Minibinder mutations against a DUF3562 domain-containing protein

Target, a DUF3562 domain-containing protein from Microbacteriaceae: MDSKQEKNAVDDVVRRLEVRYADLPTGRVKSVVTECHGSLSDKPIRDFIPVLVEHAARSQLRAERDAAPFEAPHAA

Starting design, an 81-residue minibinder: SPVIDKIISKLKTMYDQVEAMDDPENEPVLKLIKAIIQRLENGKTDGLEWSLQTLKNMLGDYGGKFDDQIAVTDEMMSMLQ

Computed backbone of the complex, before any changes:
């Protein structure tokens, strides 16, 4: 998988998770996915990166949704 | 390779087992198993032990839900020495 294909696949992860976690502040899903993606920059098998990003991001976003009792104006 | 073919077969069986649970939270597991199978079917065997360890780690993130699948993953890694 080349870097353009990887970026497109990670962008797809963002889109899917934005639907699933639509109750979180705008931009938060993309921020979490971007952070998870960056943490995997040194991993050897890039074919797995979108799957690993999605798994890690879903775990973190689930925890944030459960911990967000109200919507703050600048919580993004 | 007979070892690689056996690993592919075990991964396909694992895929079917996880799919049969019919749980949307398992989607990353299904995707990772499929990605490993696709690499092996394309003759890409480099990093296979790392790939299987990565699968084992993900399976472990679900508590004890995948203990059987973890044991099979350990078996596959032992076949690689």
């Amino acid at each position: 998988m080349d870097s353009k294909q990887e970026k497109n696949a990670v962008d797809d992860v963002v889109r899917r998770l934005e639907v699933r976690y639509a109750d979180l502040p705008t931009g938060r899903v993309k921020s979490v996915v971007t952070e998870c993606h960056g943490s995997l920059s040194d991993k050897p098998i890039r074919d797995f990166i979108p799957v690993l990003v999605e798994h890690a991001a879903r775990s973190q976003l689930r925890a944030e949704r459960d911990a967000a009792p109200f919507e703050a104006p600048h919580a993004a | 390779s007979p070892v690689i073919d056996k690993i592919i077969s075990k991964l396909k069986t694992m895929y079917d087992q996880v799919e049969a649970m019919d749980d949307p939270e398992n989607e990353p597991v299904l995707k990772l198993i499929k990605a490993i199978i696709q690499r092996l079917e394309n003759g890409k065997t480099d990093g296979l032990e790392w790939s299987l360890q990565t699968l084992k780690n993900m399976l472990g993130d679900y508590g004890g839900k995948f203990d059987d699948q973890i044991a099979v993953t350990d078996e596959m890694m032992s076949m690689l020495q």

The binder's second and third helices lay against a mostly helical site on the target. At one end, the target's loop residues K43, P44 and I45 met binder W50. In the middle, the target's F48, V51 and L52 formed a hydrophobic patch, covered by binder residues including L32, A35, I36 and T54. The other end was more polar, with the target's E54, H55, R58 and R62.

All structures and binding changes here were computed, not measured. Each trial added mutations to the reference, the best design up to that point, and was compared with it.

1. P28H was predicted to strengthen binding greatly. In the binder's second helix, proline had touched the target's H55 and R58. Histidine kept these contacts and also reached V51 and E54. Its flat, polar ring probably suited this border between hydrophobic and charged surface, and removing proline may also have helped the helix. H28 was carried forward.

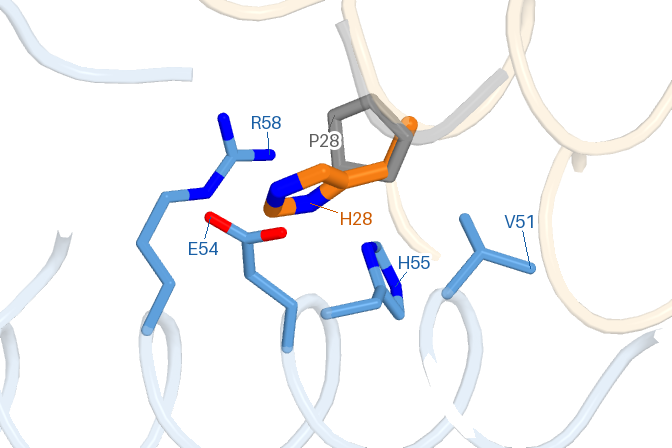
P28H beside the target's V51, E54, H55 and R58, with the old side chain in gray, the new one in orange and target residues in blue. The close-ups each come from a single predicted structure, whose polar contacts are dashed; a bond that most other predictions lack is treated as absent in the text.

2. With H28G and Y62I together, the modelled interface deteriorated sharply. Glycine only grazed the target's V51, giving up the rest of histidine's contacts. In the third helix, isoleucine still touched the target's H55 but could not make tyrosine's hydrogen bond to R58. Binder E25 lost its backbone hydrogen bond to R58 too. Either mutation could have contributed, and neither was kept.

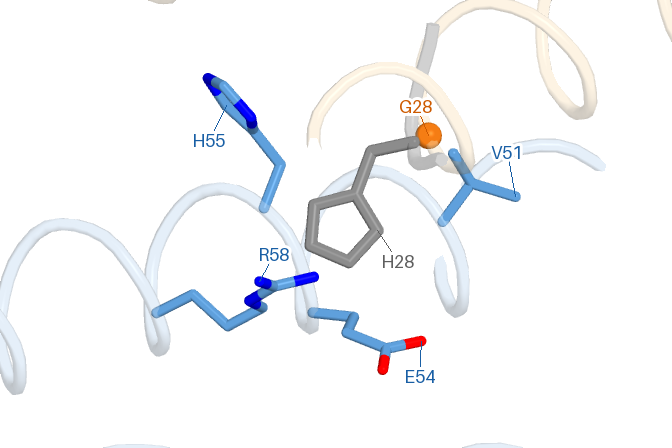
H28G with the target's V51, E54, H55 and R58.

3. H28K ranked far worse. Lysine stayed against the target's V51, E54 and H55 and formed a salt bridge with E54. However, it brought a positive charge near the target's R58, and binder Y62 lost its hydrogen bond to that arginine. The repulsion probably outweighed the new salt bridge, and H28 stayed.

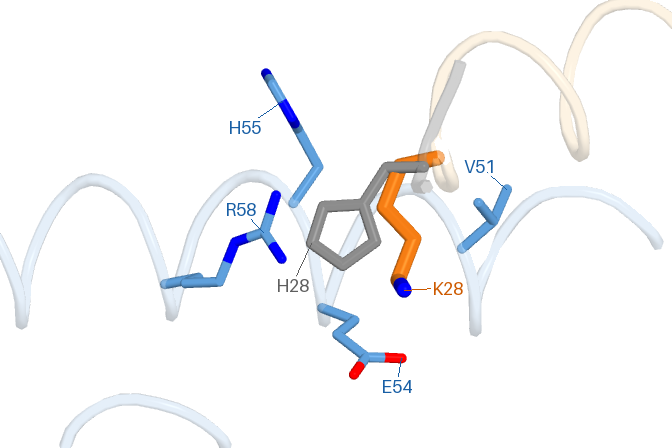
H28K with the target's V51, E54, H55 and R58.

4. The pair E25I and M58S was predicted to destabilize the complex severely. Binder E25 had formed salt bridges with the target's R58 and R62 and a backbone hydrogen bond to R58, whereas isoleucine only brushed R62. Serine made no lasting contact where methionine had rested on the target's H55. Binder H28 also lost touch with E54 and R58, and Y62 lost its hydrogen bond. The loosening of this end could not be assigned to one mutation, and both were dropped.

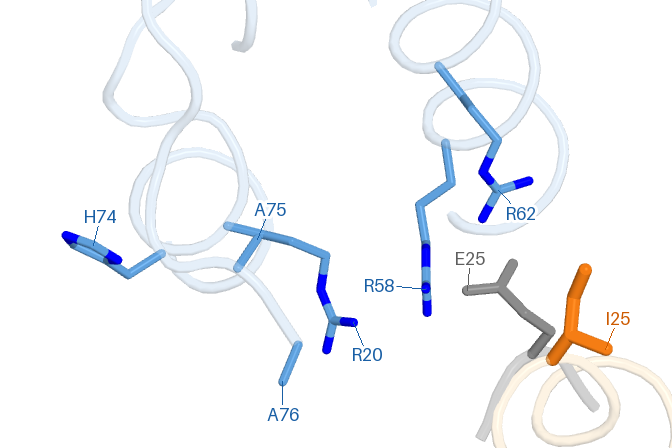
E25I with nearby target residues, including R20, R58 and R62.

5. H28N with W50H left predicted binding about the same. Asparagine touched the target's V51, E54 and H55 but not R58, and binder Y62 no longer hydrogen-bonded to R58. Histidine at binder position 50 held the target's P44 and I45 while giving up tryptophan's contacts with K43 and F48. Both smaller side chains seemed tolerated, although opposing effects could have cancelled. The reference was unchanged.

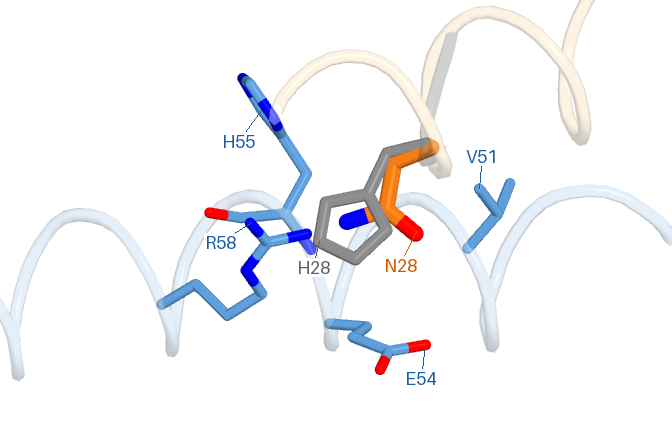
H28N with the target's V51, E54, H55 and R58.

6. R39S and G47Q together ranked level with the reference. Binder R39 had lain against the target's I45 and F48 and formed a salt bridge with D47, all of which serine lost. Glutamine in the binder's loop settled against the target's P44 and I45, where glycine had only skimmed I45. Binder H28 also gained a hydrogen bond to R58. The gains may have offset the losses, or neither may have mattered much. The pair was not kept.

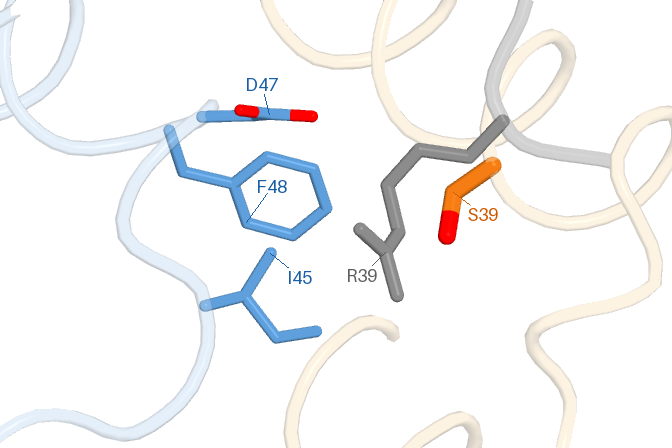
R39S with the target's I45, D47 and F48.

7. E25W was predicted to boost binding. Tryptophan gave up glutamate's salt bridges with the target's R58 and R62, but lay against both arginines and kept the backbone hydrogen bond to R58. Aromatic rings can interact well with arginine's flat, charged end, and exposed salt bridges compete with water, which may explain the gain. W25 joined the reference.

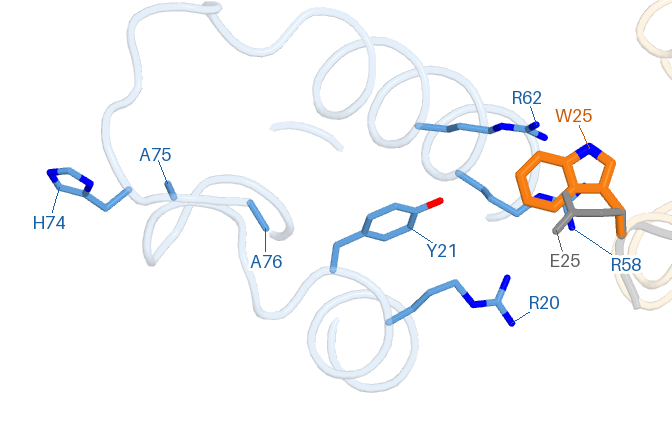
E25W with nearby target residues, including R20, Y21, R58 and R62.

8. When A35L and W50Y were added, the modelled interface improved. Leucine faced the target's F48, as alanine had, but offered more hydrophobic surface. Tyrosine kept tryptophan's contacts with the target's P44 and I45 and lost those with K43 and F48. A closer fit around F48 was a plausible cause, but neither mutation was tested alone. Both were carried forward.

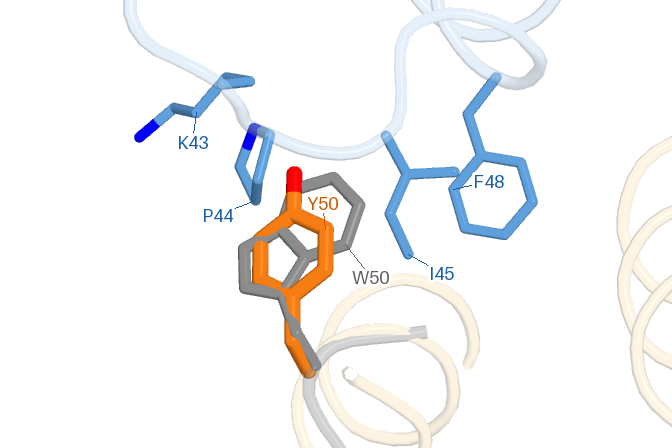
W50Y with the target's K43, P44, I45 and F48.

9. Y50F made no clear difference to predicted binding. Phenylalanine rested on the target's P44 and I45 just as tyrosine had. This suggested that the ring made the useful contact with these nonpolar loop residues and that the hydroxyl added little. The reference kept Y50.

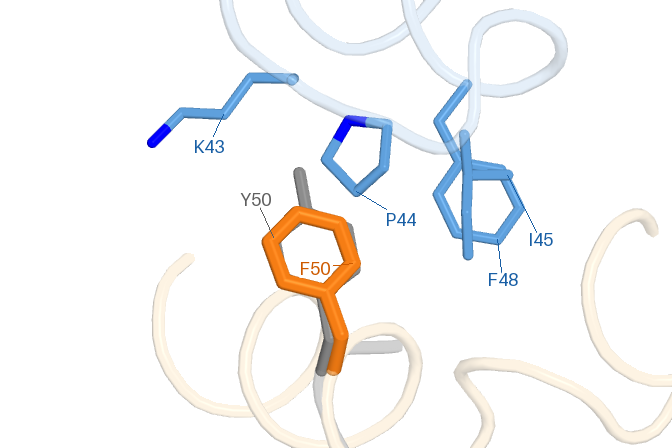
Y50F with the target's K43, P44, I45 and F48.

10. H28D combined with T54Y was predicted to weaken binding greatly. Aspartate formed a salt bridge with the target's R58 and a hydrogen bond to H55, but lost V51 and sat near the negative E54. Tyrosine at binder position 54 extended threonine's contact with the target's L52 to K43 and F48. Elsewhere, binder K31 gained a salt bridge with the target's E54, while W25 lost its backbone hydrogen bond and R39 lost touch with I45. Charge repulsion, crowding by the tyrosine or both may have been responsible. Neither mutation was kept.

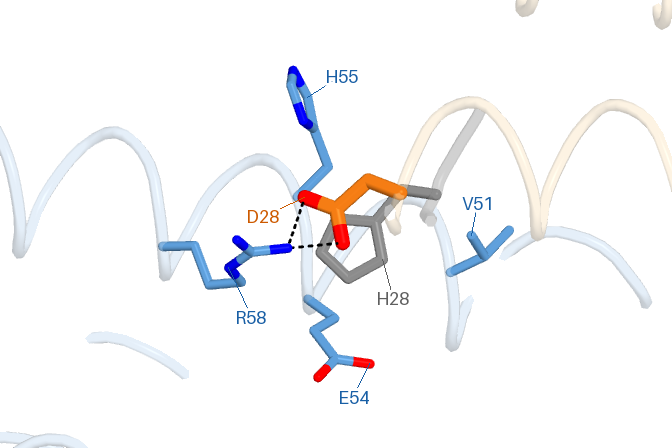
H28D with the target's V51, E54, H55 and R58.

11. With L32M and D61Q, the modelled interface held steady. Methionine replaced leucine as a hydrophobic partner for the target's F48. Glutamine still touched the target's H55 but lacked aspartate's hydrogen bond to it. Binder Y62 gained a hydrogen bond to H55, and L35 reached V51, perhaps compensating. The reference stayed as it was.

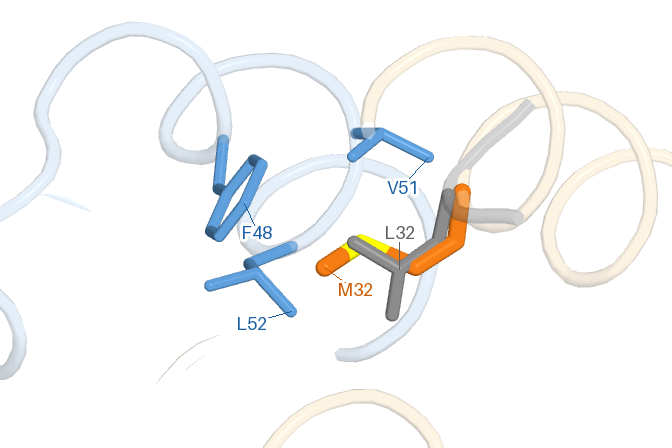
L32M with the target's F48, V51 and L52.

12. Y62H ranked about the same as the reference. Tyrosine had lain against the target's H55 and hydrogen-bonded to R58, while the shorter histidine came only lightly into contact with either. The tyrosine's contacts therefore seemed to contribute little on their own. Y62 was retained.

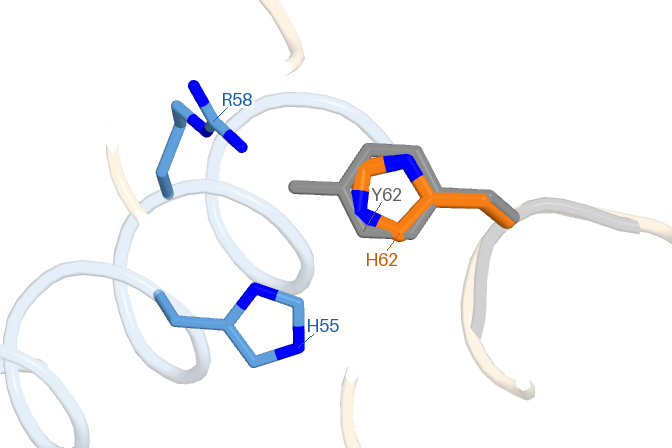
Y62H with the target's H55 and R58.

13. R39E was predicted to leave the stability of the complex essentially unchanged. In this reference, binder R39 touched the target's I45 and F48 but no longer formed a salt bridge with D47. Glutamate kept only F48 and placed a negative charge near D47. Tolerance of this charge reversal suggested an exposed position where water screened the charges. The mutation was not adopted.

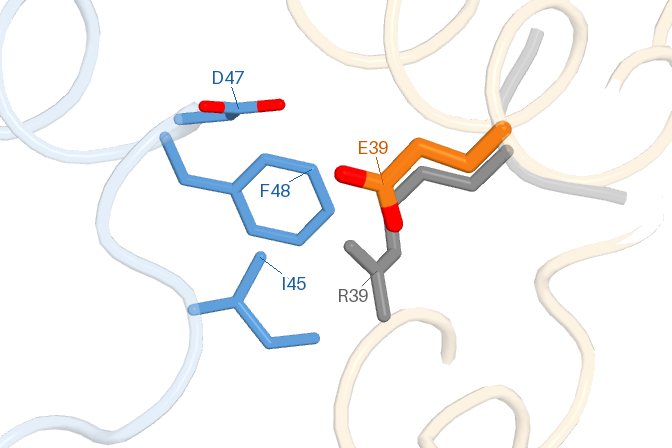
R39E with the target's I45, D47 and F48.

14. R39S, this time alone, had no clear effect on predicted binding. Serine lost arginine's contacts with the target's I45 and F48 and made no stable ones of its own. In line with trials 6 and 13, binder position 39 appeared to bear little of the load. R39 remained.

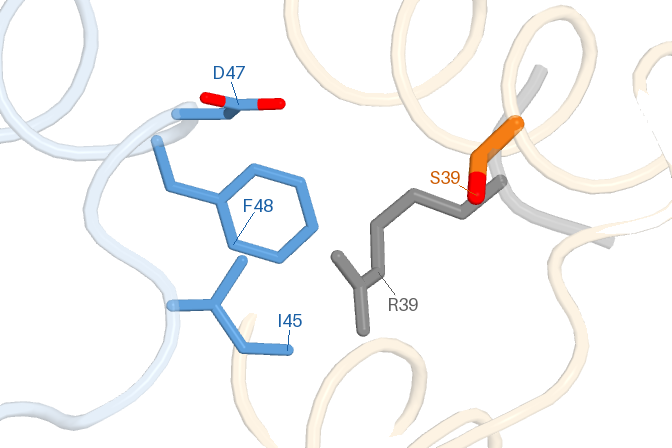
R39S with the target's I45, D47 and F48.

15. For H28Q, the ranking hardly moved. Glutamine lay less closely against the target's R58, but preserved both the hydrogen bond that histidine made to it in this reference and the contacts with V51, E54 and H55. Together with trial 5, this suggested that an uncharged polar side chain spanning those residues mattered more than the ring itself. H28 stayed in place.

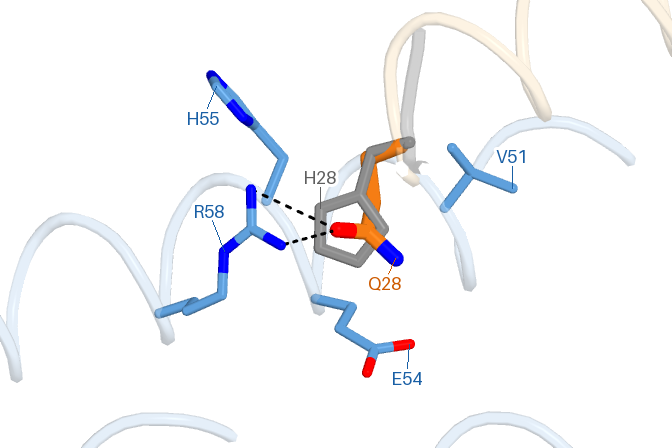
H28Q with the target's V51, E54, H55 and R58.

16. E27L together with Y62K was predicted to diminish binding. Leucine removed a negative charge from near the target's E54 but found no stable contact. Lysine lost tyrosine's contact with the target's H55 and its hydrogen bond to R58, and put a positive charge beside that arginine. Since Y62H had shed much the same contacts without a clear cost, repulsion was a plausible cause, although E27L could not be excluded. Both were discarded.

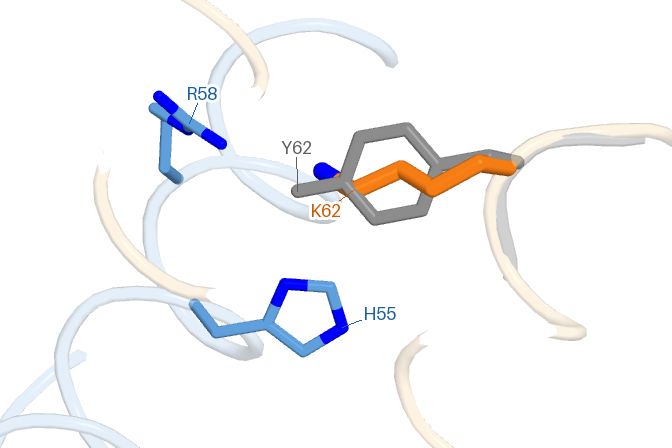
Y62K with the target's H55 and R58.

17. D46V neither strengthened nor weakened predicted binding appreciably. Aspartate in the binder's loop had only grazed the target's I45, and valine made no persistent contact. The position probably lay too far out for a hydrophobic side chain to help, and the reference kept D46.

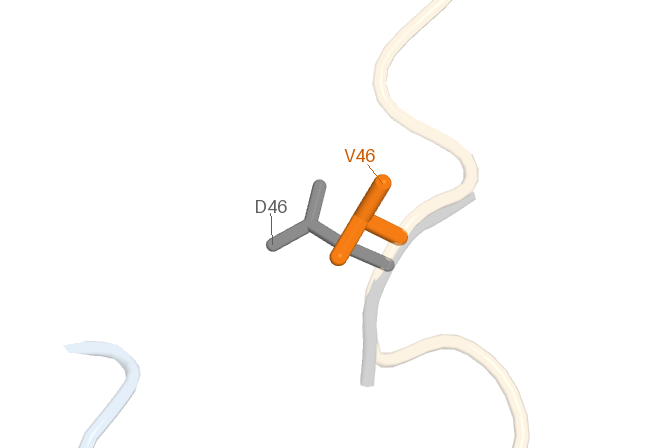
D46V, with no target residue close enough to be drawn.

18. W25Y and D61G produced a modelled interface on a par with the reference. Like tryptophan, tyrosine lay against the target's R58 and R62 and kept the backbone hydrogen bond to R58. It also hydrogen-bonded to R62. Glycine lost aspartate's contact and hydrogen bond with the target's H55, while binder H28 gained a hydrogen bond to H55 and E27 a salt bridge with R20. Another aromatic ring thus seemed acceptable at position 25, though gains and losses may have balanced. The pair was not carried forward.

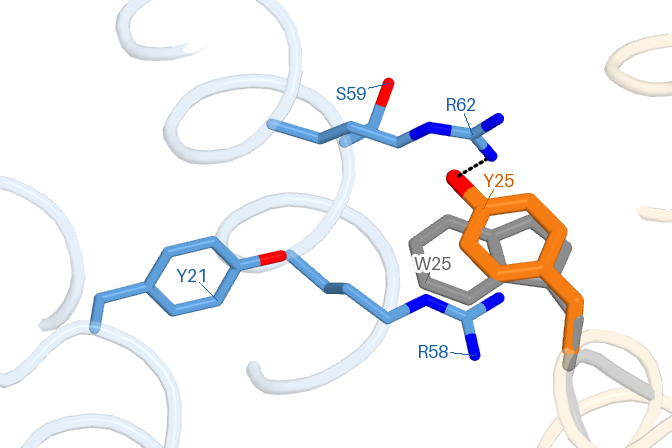
W25Y with the target's Y21, R58, S59 and R62.

19. G47W ranked much like the reference. Tryptophan in the binder's loop rested on the target's P44 and I45, whereas glycine had scarcely reached I45. The contacts did not explain why this extra coverage brought no predicted gain. G47 was retained.

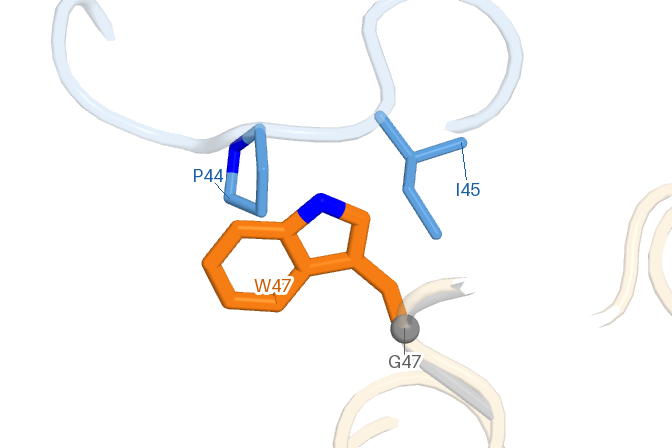
G47W with the target's P44 and I45.

The best design overall came from trial 8 and carried E25W, P28H, A35L and W50Y. It ranked far better than the start, and its interface was predicted with confidence.

Final design: SPVIDKIISKLKTMYDQVEAMDDPWNEHVLKLIKLIIQRLENGKTDGLEYSLQTLKNMLGDYGGKFDDQIAVTDEMMSMLQ

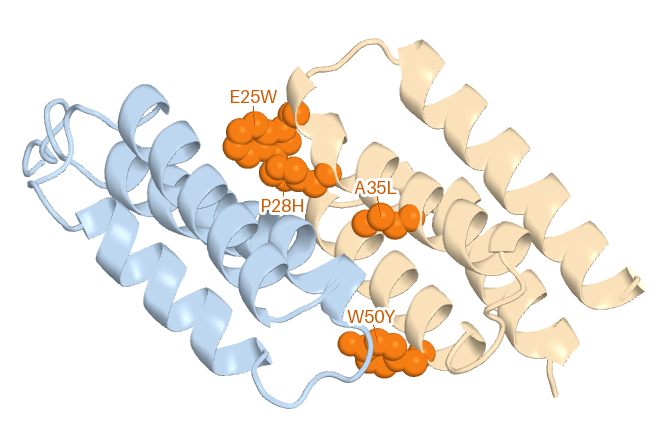
The whole final complex, with the target in pale blue, the binder in pale orange and the side chains that differ from the start as orange spheres.

Against this target, the predictions favored an uncharged polar side chain at binder position 28, spanning the target's V51, E54 and H55 next to R58. Histidine gave the largest single gain, and glutamine did about as well. At position 25 they favored an aromatic ring against the target's R58 and R62, with tryptophan outranking glutamate and its salt bridges.

Around the target's F48, the favored design placed hydrophobic side chains at binder positions 32, 35 and 36. Tyrosine or phenylalanine at position 50 covered the target's P44 and I45. Binder positions 39, 46 and 47 tolerated the changes tried but offered no predicted gain.

The predictions argued against positive charge near the target's R58, most clearly at binder position 28 and possibly at 62. Designs containing glycine or aspartate at 28, isoleucine at 25 or 62, tyrosine at 54 or serine at 58 also ranked far worse, though each of these was tested only as part of a pair.